Mutating a nanobody against the toxin HigB-2

The nanobody covered a surface of the bacterial toxin HigB-2 formed by its N-terminal strand and helix, a central sheet and its C-terminal helix, with hydrophobic patches lying among charged side chains. Every structure and binding outcome described here was computed rather than measured.

Target sequence: MTREFIGLPEFLNRWYKAGLNDNDLCELELYLCKYPEKGVLIKGTDGLRKIRWKRESKGKSGGMRVLYVDFLYFEKIYLISVYTKSDKANISNREKKDIKKLIELLKNELERKRIK

Starting nanobody: EVQLVESGGGLVQAGGSLRLSCAASGFTFIISYLTWYRQAPGKEREWVAAIGPFGRADYADSVKGRFTISRDNSKNTVYLQMNSLKPEDTAVYYCNVNTPRDRYSTDSYWGQGTQVTVSS

Predicted structure:
């Protein structure tokens, strides 16, 4: 199964701030290529998935969560954000609405690029 | 063309409040990572606060509890509410945007800054 990966700026910023590197990112890519459906769908977002990835290696990210969207038809995965156990905020209905708009924007951009 | 225009700076007495705004155009705002920086005369530019697309905010220790970053995606605007201002908050405040370009590439854009002066 093949996917092209696109990392949003929030994902990239939080990934490297957590002390993860490019090799760790490659491992995440391989995992998601093999198991793109493993992430739990977040209701009300029309496609946001959350996966628990990689045990904590330094006593902090034992509950690393990666937020991503898999656009199967376009063979693309957007890496949206990543957070640790200490960032376990519930996603409010307002936030779900904003996330749904984000996902719609990403899909529309993919459709626009397909024509070109 | 990307444009970032900061406003809301000014002179305020210690203990007072100001609200900074950064109006943005020319890029997809909702997917961007938004940051406030500040630079006092003779000092290095200092990271102040950041907010991502989902409204998760991060703050420098020196401003936690006093400053609040927020974004309004309908107006393409990021805000910095500054309360309990101190003379050491005096600086030019800059808006910074990181937006996706391709794969793992991002573009970074800066505003021209707005002056905040806190008198004792």
């Amino acid at each position: 199964m093949t996917r092209e990966f696109i990392g949003l700026p929030e994902f990239l910023n939080r990934w490297y701030k957590a002390g993860l590197n490019d090799n760790d990112l490659c491992e995440l890519e391989l995992y998601l290529c093999k198991y793109p459906e493993k992430g739990v769908l977040i209701k009300g977002t029309d496609g946001l998935r959350k996966i628990r990835w990689k045990r904590e290696s330094k006593g902090k990210s034992g509950g690393m969560r990666v937020l991503y969207v898999d656009f199967l038809y376009f063979e693309k995965i957007y890496l949206i954000s990543v957070y640790t156990k200490s960032d376990k905020a519930n996603i409010s209905n307002r936030e779900k609405k904003d996330i749904k708009k984000l996902i719609e924007l990403l899909k529309n951009e993919l459709e626009r690029k397909r024509i070109k | 063309e990307v444009q970032l225009v900061e406003s809301g700076g000014g002179l305020v007495q210690a203990g007072g409040s100001l609200r900074l705004s950064c109006a943005a155009s020319g890029f997809t705002f909702i997917i961007s990572y938004l940051t406030w920086y500040r630079q006092a005369p003779g000092k290095e530019r200092e990271w102040v606060a950041a907010i991502g697309p989902f409204g998760r905010a991060d703050y420098a220790d020196s401003v936690k509890g006093r400053f609040t970053i927020s974004r309004d995606n309908s107006k393409n605007t990021v805000y910095l509410q500054m309360n309990s201002l101190k003379p050491e908050d005096t600086a030019v405040y800059y808006c910074n945007v990181n937006t996706p370009r391709d794969r793992y590439s991002t573009d970074s854009y800066w505003g021209q800054g707005t002056q905040v002066t806190v008198s004792s």

Numbering is sequential along each chain, not by an antibody scheme. Initially, the nanobody's CDR1 touched both terminal helices, CDR2 reached the sheet and the target's Arg14, and CDR3 lay along the N-terminal strand.

1. Relative to the starting design, D58P with R103I and T106Y was predicted to bind far worse. In the binder, Asp58 of CDR2 had formed a salt bridge with target Arg14, while in CDR3 Arg103 had paired with target Glu4 and Thr106 had touched target Pro9. The mutant could not be placed reliably, leaving each mutation's share unknown.

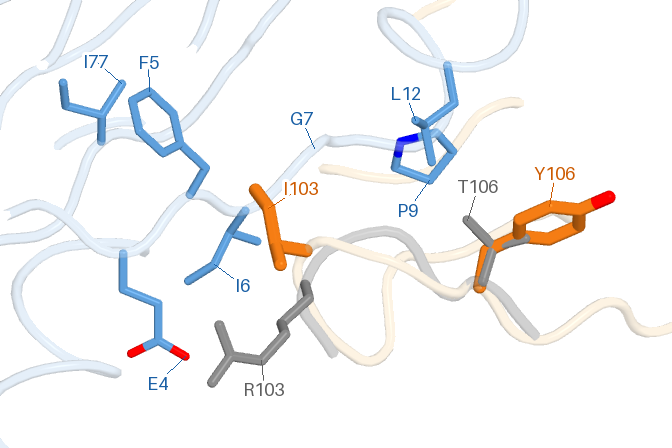
R103I and T106Y, laid onto the earlier pose near target Glu4, Gly7 and Pro9, with old side chains gray, new ones orange and target residues blue. Here and below, any dashes link polar atoms that lie close in one sampled model; the text follows the consensus of the predictions, so the two can differ.

2. The predicted affinity of the CDR3 mutant T99L, R103K and Y104L was severely compromised. Binder Thr99 had only grazed the target, but Tyr104 had nestled among target Gly7, Leu12, Leu25 and Leu79 and hydrogen-bonded to Glu29. Lysine preserved the charge at 103, whereas leucine could not supply that hydrogen bond. No dependable pose emerged to separate these effects.

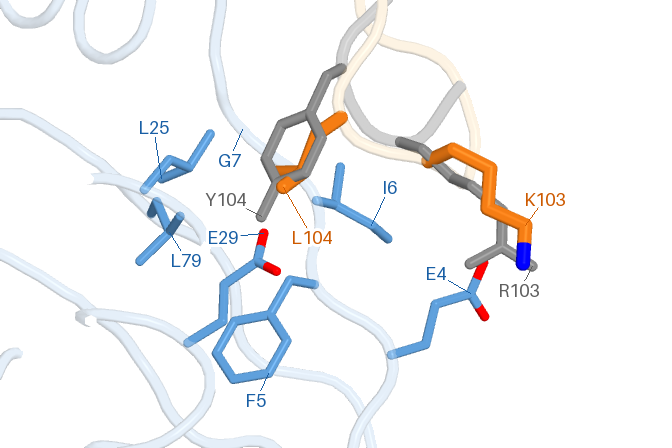
Y104L and R103K near target Glu4, Gly7, Leu25 and Glu29.

3. The Y104Q mutant was expected to lose affinity. The binder's glutamine still hydrogen-bonded to target Glu29 but gave up the tyrosine's packing. This single change suggested that the ring's fit against the target leucines mattered beyond the polar bond.

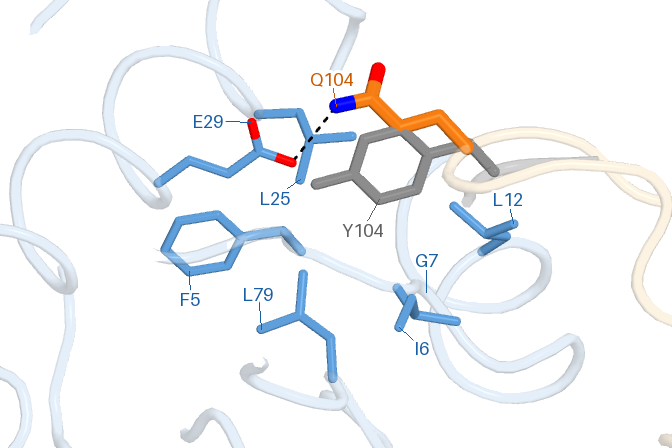
Y104Q amid target Leu12, Leu25, Glu29 and Leu79.

4. With G52K in CDR2, the nanobody was modelled to associate less readily than the best design so far. Where glycine had just brushed target Glu10, lysine formed a salt bridge. However, the pose shifted, and binder Tyr33 lost target Asn13 while Ile31 moved from target Leu102 to Leu106. Making room for the lysine seemingly cost more than its charge repaid.

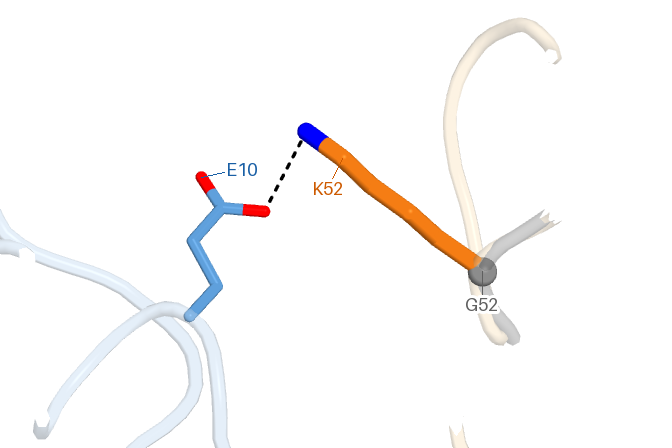
G52K beside target Glu10, with the old binder laid onto the new pose.

5. Against the best design so far, Y33S with P53F and R103I was computed to bind far worse. Binder Tyr33 in CDR1 had rested against target Pro9, Glu10 and Asn13, a span too wide for serine, and Pro53 in CDR2 had touched Glu10. Arg103's charge also went. Without a trustworthy pose, no single cause could be identified.

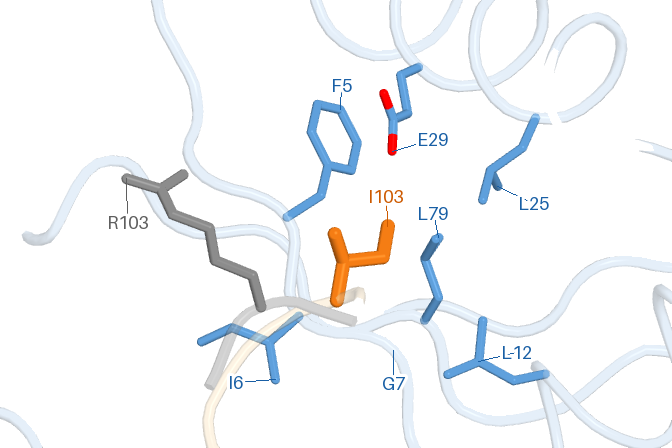
R103I near target Phe5, Ile6 and Gly7.

6. For Y33N, D58N and N98K together, predicted affinity fell steeply. The binder gave up the Tyr33 ring and the charge that paired with target Arg14, and gained a long cation in CDR3 where Asn98 had skimmed target Pro9. Any of these could have contributed, as the placement was uncertain.

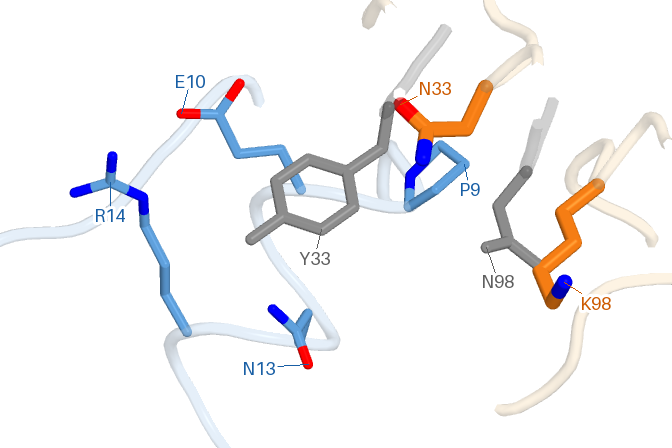
Y33N and N98K near target Pro9, Glu10, Asn13 and Arg14.

7. The Y33H, R56Y and R103Y mutant was expected to lose much of its affinity. Binder Arg56 in CDR2 had bridged to target Asp87, though it also sat near the like-charged Arg14. The mutations removed that bridge and Arg103's, and shrank the ring at 33, but no convincing complex showed which mattered.

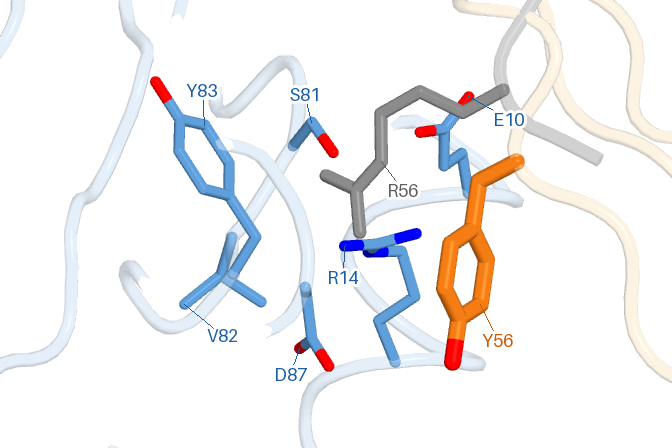
R56Y near target Arg14, Tyr83 and Asp87.

8. G52L was modelled to associate far less readily than the best design so far. No reliable pose was found. Like lysine, leucine probably crowded the binder's glycine site beside target Glu10, and it offered no compensating charge.

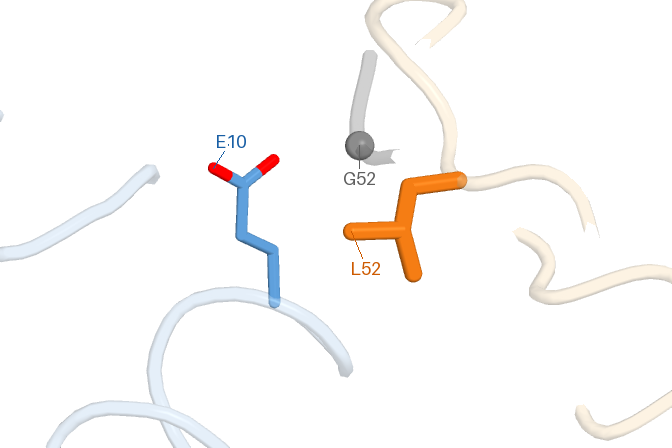
G52L beside target Glu10.

9. Relative to the best design so far, P53I was predicted to bind better. The binder's proline had leaned against target Glu10, whereas isoleucine hydrogen-bonded to it through the backbone and reached target Leu102. Replacing proline frees a backbone NH, and this, with the hydrophobic contact, plausibly explained the gain. P53I was carried forward.

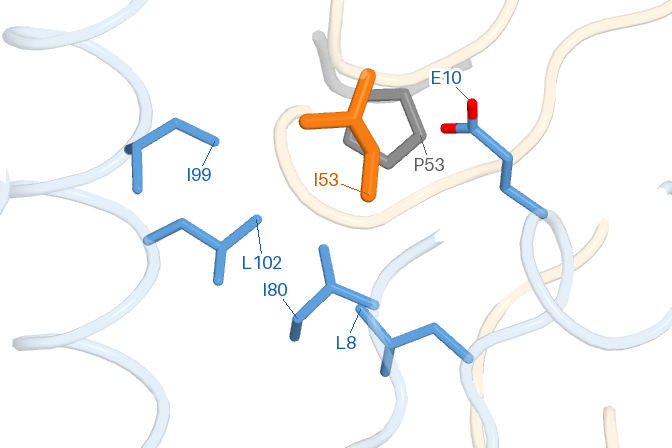
P53I near target Glu10, Ile99 and Leu102.

10. Predicted affinity improved with T28S, I31T and N98Q. In CDR1, Ser28 remained at the margin by target Leu105, and Thr31 kept the contact with target Leu102. The longer Gln98 stayed against target Pro9 and hydrogen-bonded to Asn13, a bond that binder Tyr33 lost. Binder Phe54 also gained target Ile91. No mutation could be credited alone, and all three were kept.

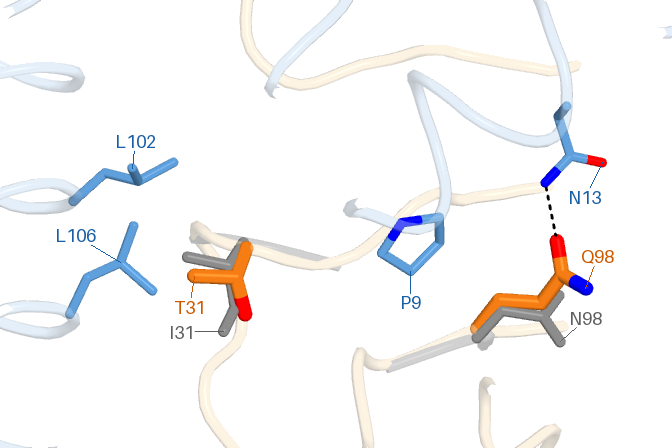
I31T and N98Q near target Pro9, Asn13 and Leu102.

11. The G52H, R56Y and Y104G mutant was expected to lose affinity heavily. Binder His52 hydrogen-bonded to target Glu10 and Arg14, but Tyr56 made no lasting contact, forfeiting the Asp87 salt bridge. Gly104 all but vacated the tyrosine's site, and binder Arg103 lost its backbone bond to target Gly7. These losses apparently outweighed the new bonds.

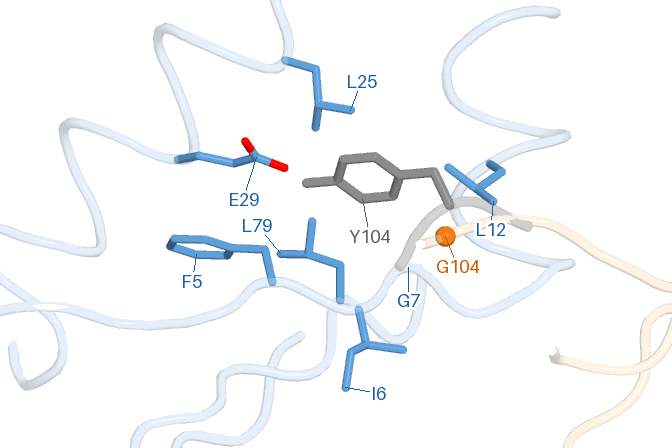
Y104G amid target Gly7, Leu12, Leu25 and Glu29.

12. With I30R in CDR1, the nanobody was modelled to associate about as readily as the best design so far. Isoleucine had touched target Asp98 and Leu102. Arginine formed a salt bridge with Asp98 but left Leu102 and approached the positive Lys101, while binder Asn73, in the framework, lost its bond to Asp98. Gains and losses seemed to cancel, and Ile30 stayed.

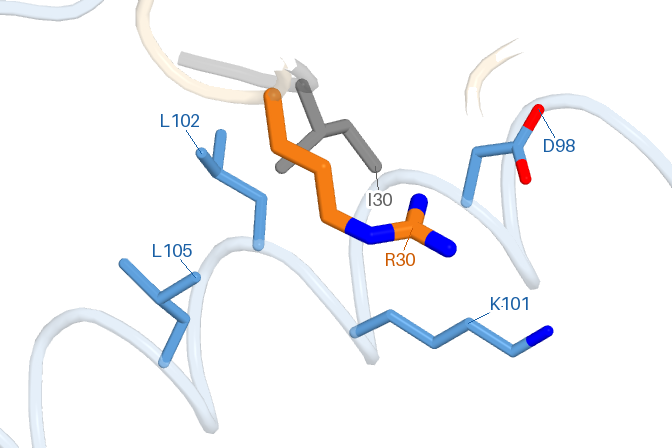
I30R near target Asp98, Lys101 and Leu102.

13. Compared with the best design so far, the CDR2 mutant F54L, R56D and D58E was computed to bind better. Binder Leu54 kept the phenylalanine's contacts with target Leu67, Ser81, Ile91 and Ile99, lost Leu48 and Ile80, and added backbone hydrogen bonds to Glu10 and Arg14. Asp56 gave up the bridge to target Asp87 but removed a positive charge beside Arg14, and Glu58 switched that position's salt bridge from target Arg14 to Lys17. A more acidic loop may have suited this basic patch, though no mutation was tested alone. All three were carried forward.

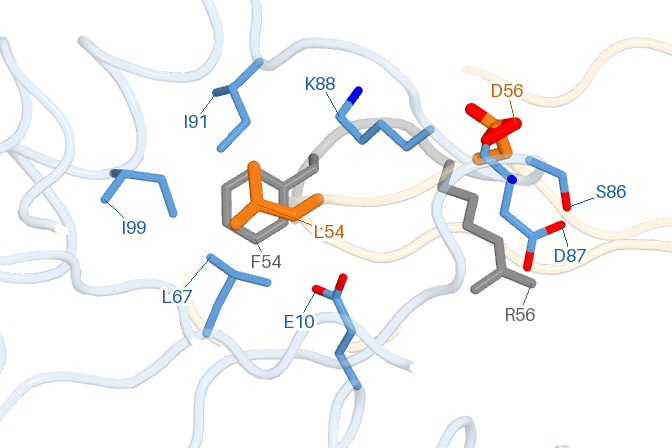
F54L and R56D near target Glu10, Leu67, Asp87, Ile91 and Ile99.

14. For G52Y, I53F and Y104H, predicted affinity was severely compromised. Binder Tyr52 pressed against target Glu10 and Arg14, and Phe53 preserved the isoleucine's contacts. His104 still bonded to target Glu29, but its packing dwindled to Leu25. Crowding at 52 and a poorly filled site at 104 were plausible causes, consistent with the earlier single mutants.

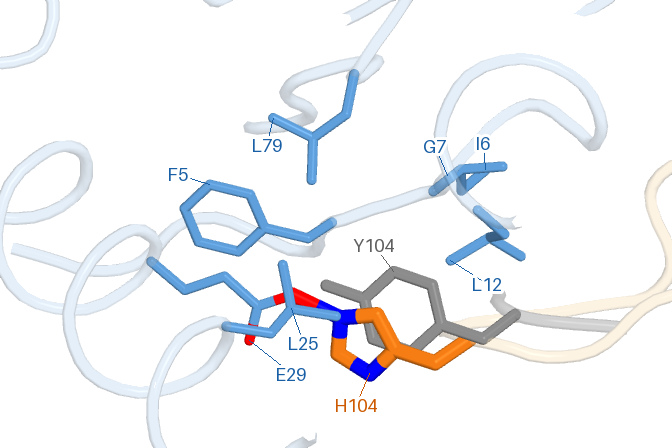
Y104H amid target Leu12, Leu25, Glu29 and Leu79.

15. The I30R mutant, now made with the revised CDR2, was expected to keep about the same affinity. Arginine again traded target Leu102 for a salt bridge with Asp98, close to Lys101. Binder Ile53 and Leu54 rearranged their contacts without evident net benefit, and Ile30 was retained.

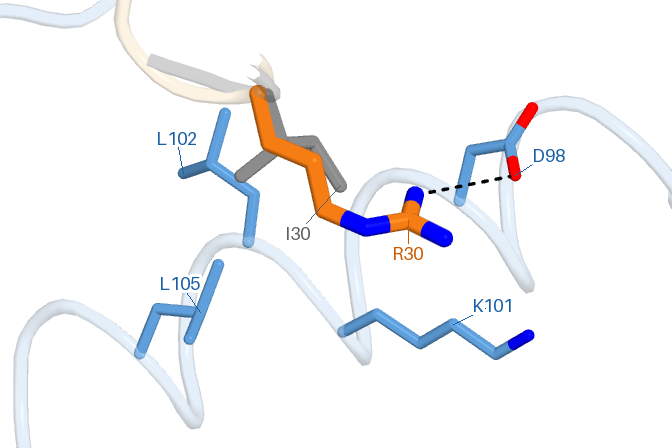
I30R near target Asp98, Lys101, Leu102 and Leu105.

16. L54R was modelled to associate about as readily as the best design so far. The binder's arginine still touched target Leu67 and Ile91, presumably through its aliphatic stem. It lost Ile99 and came near the positive Arg14, but hydrogen-bonded with target Lys88, while binder Asp56 gained a salt bridge to Arg14. The exchange appeared even, so Leu54 stayed.

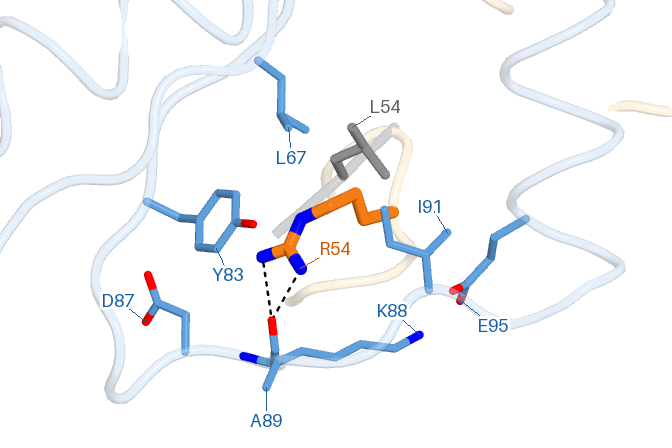
L54R near target Leu67, Tyr83, Lys88 and Ile91.

The best design overall was mutant 13, carrying T28S, I31T, P53I, F54L, R56D, D58E and N98Q. Its interface was modelled with confidence, and it was predicted to bind far better than the starting nanobody.

Final nanobody: EVQLVESGGGLVQAGGSLRLSCAASGFSFITSYLTWYRQAPGKEREWVAAIGILGDAEYADSVKGRFTISRDNSKNTVYLQMNSLKPEDTAVYYCNVQTPRDRYSTDSYWGQGTQVTVSS

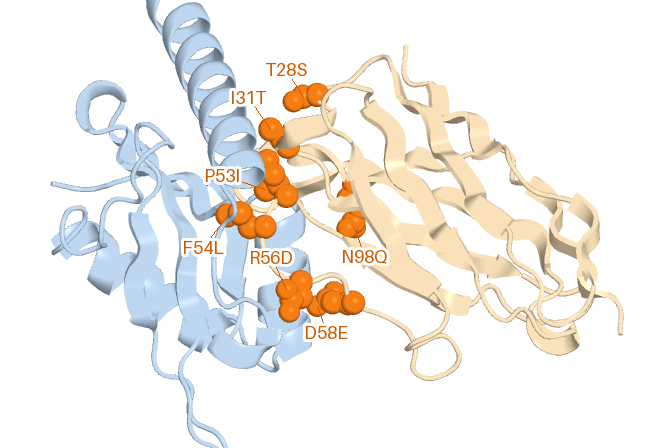
The final complex, with the target pale blue, the binder pale orange and the side chains that differ from the start as orange spheres.

Against this target, the predictions favored tyrosine at binder position 104, filling the site lined by target Leu12, Leu25 and Leu79 while bonding to Glu29. They favored glycine at 52, and at 53 a hydrophobic residue such as isoleucine that could reach target Leu102 and offer its backbone to Glu10. Position 54 accepted leucine or arginine against target Leu67 and Ile91. Acidic residues at 56 and 58, facing target Arg14 and Lys17, and glutamine at 98, by Asn13, were supported only in combinations. Tyr33 against the N-terminal helix and Arg103 along target Gly7 seemed worth keeping, although neither was mutated alone.

The predictions argued against adding bulk at 52 or shrinking the side chain at 104. They also gave no reason to pursue a new salt bridge that displaced existing packing, which brought no gain at position 30 and accompanied a loss at 52.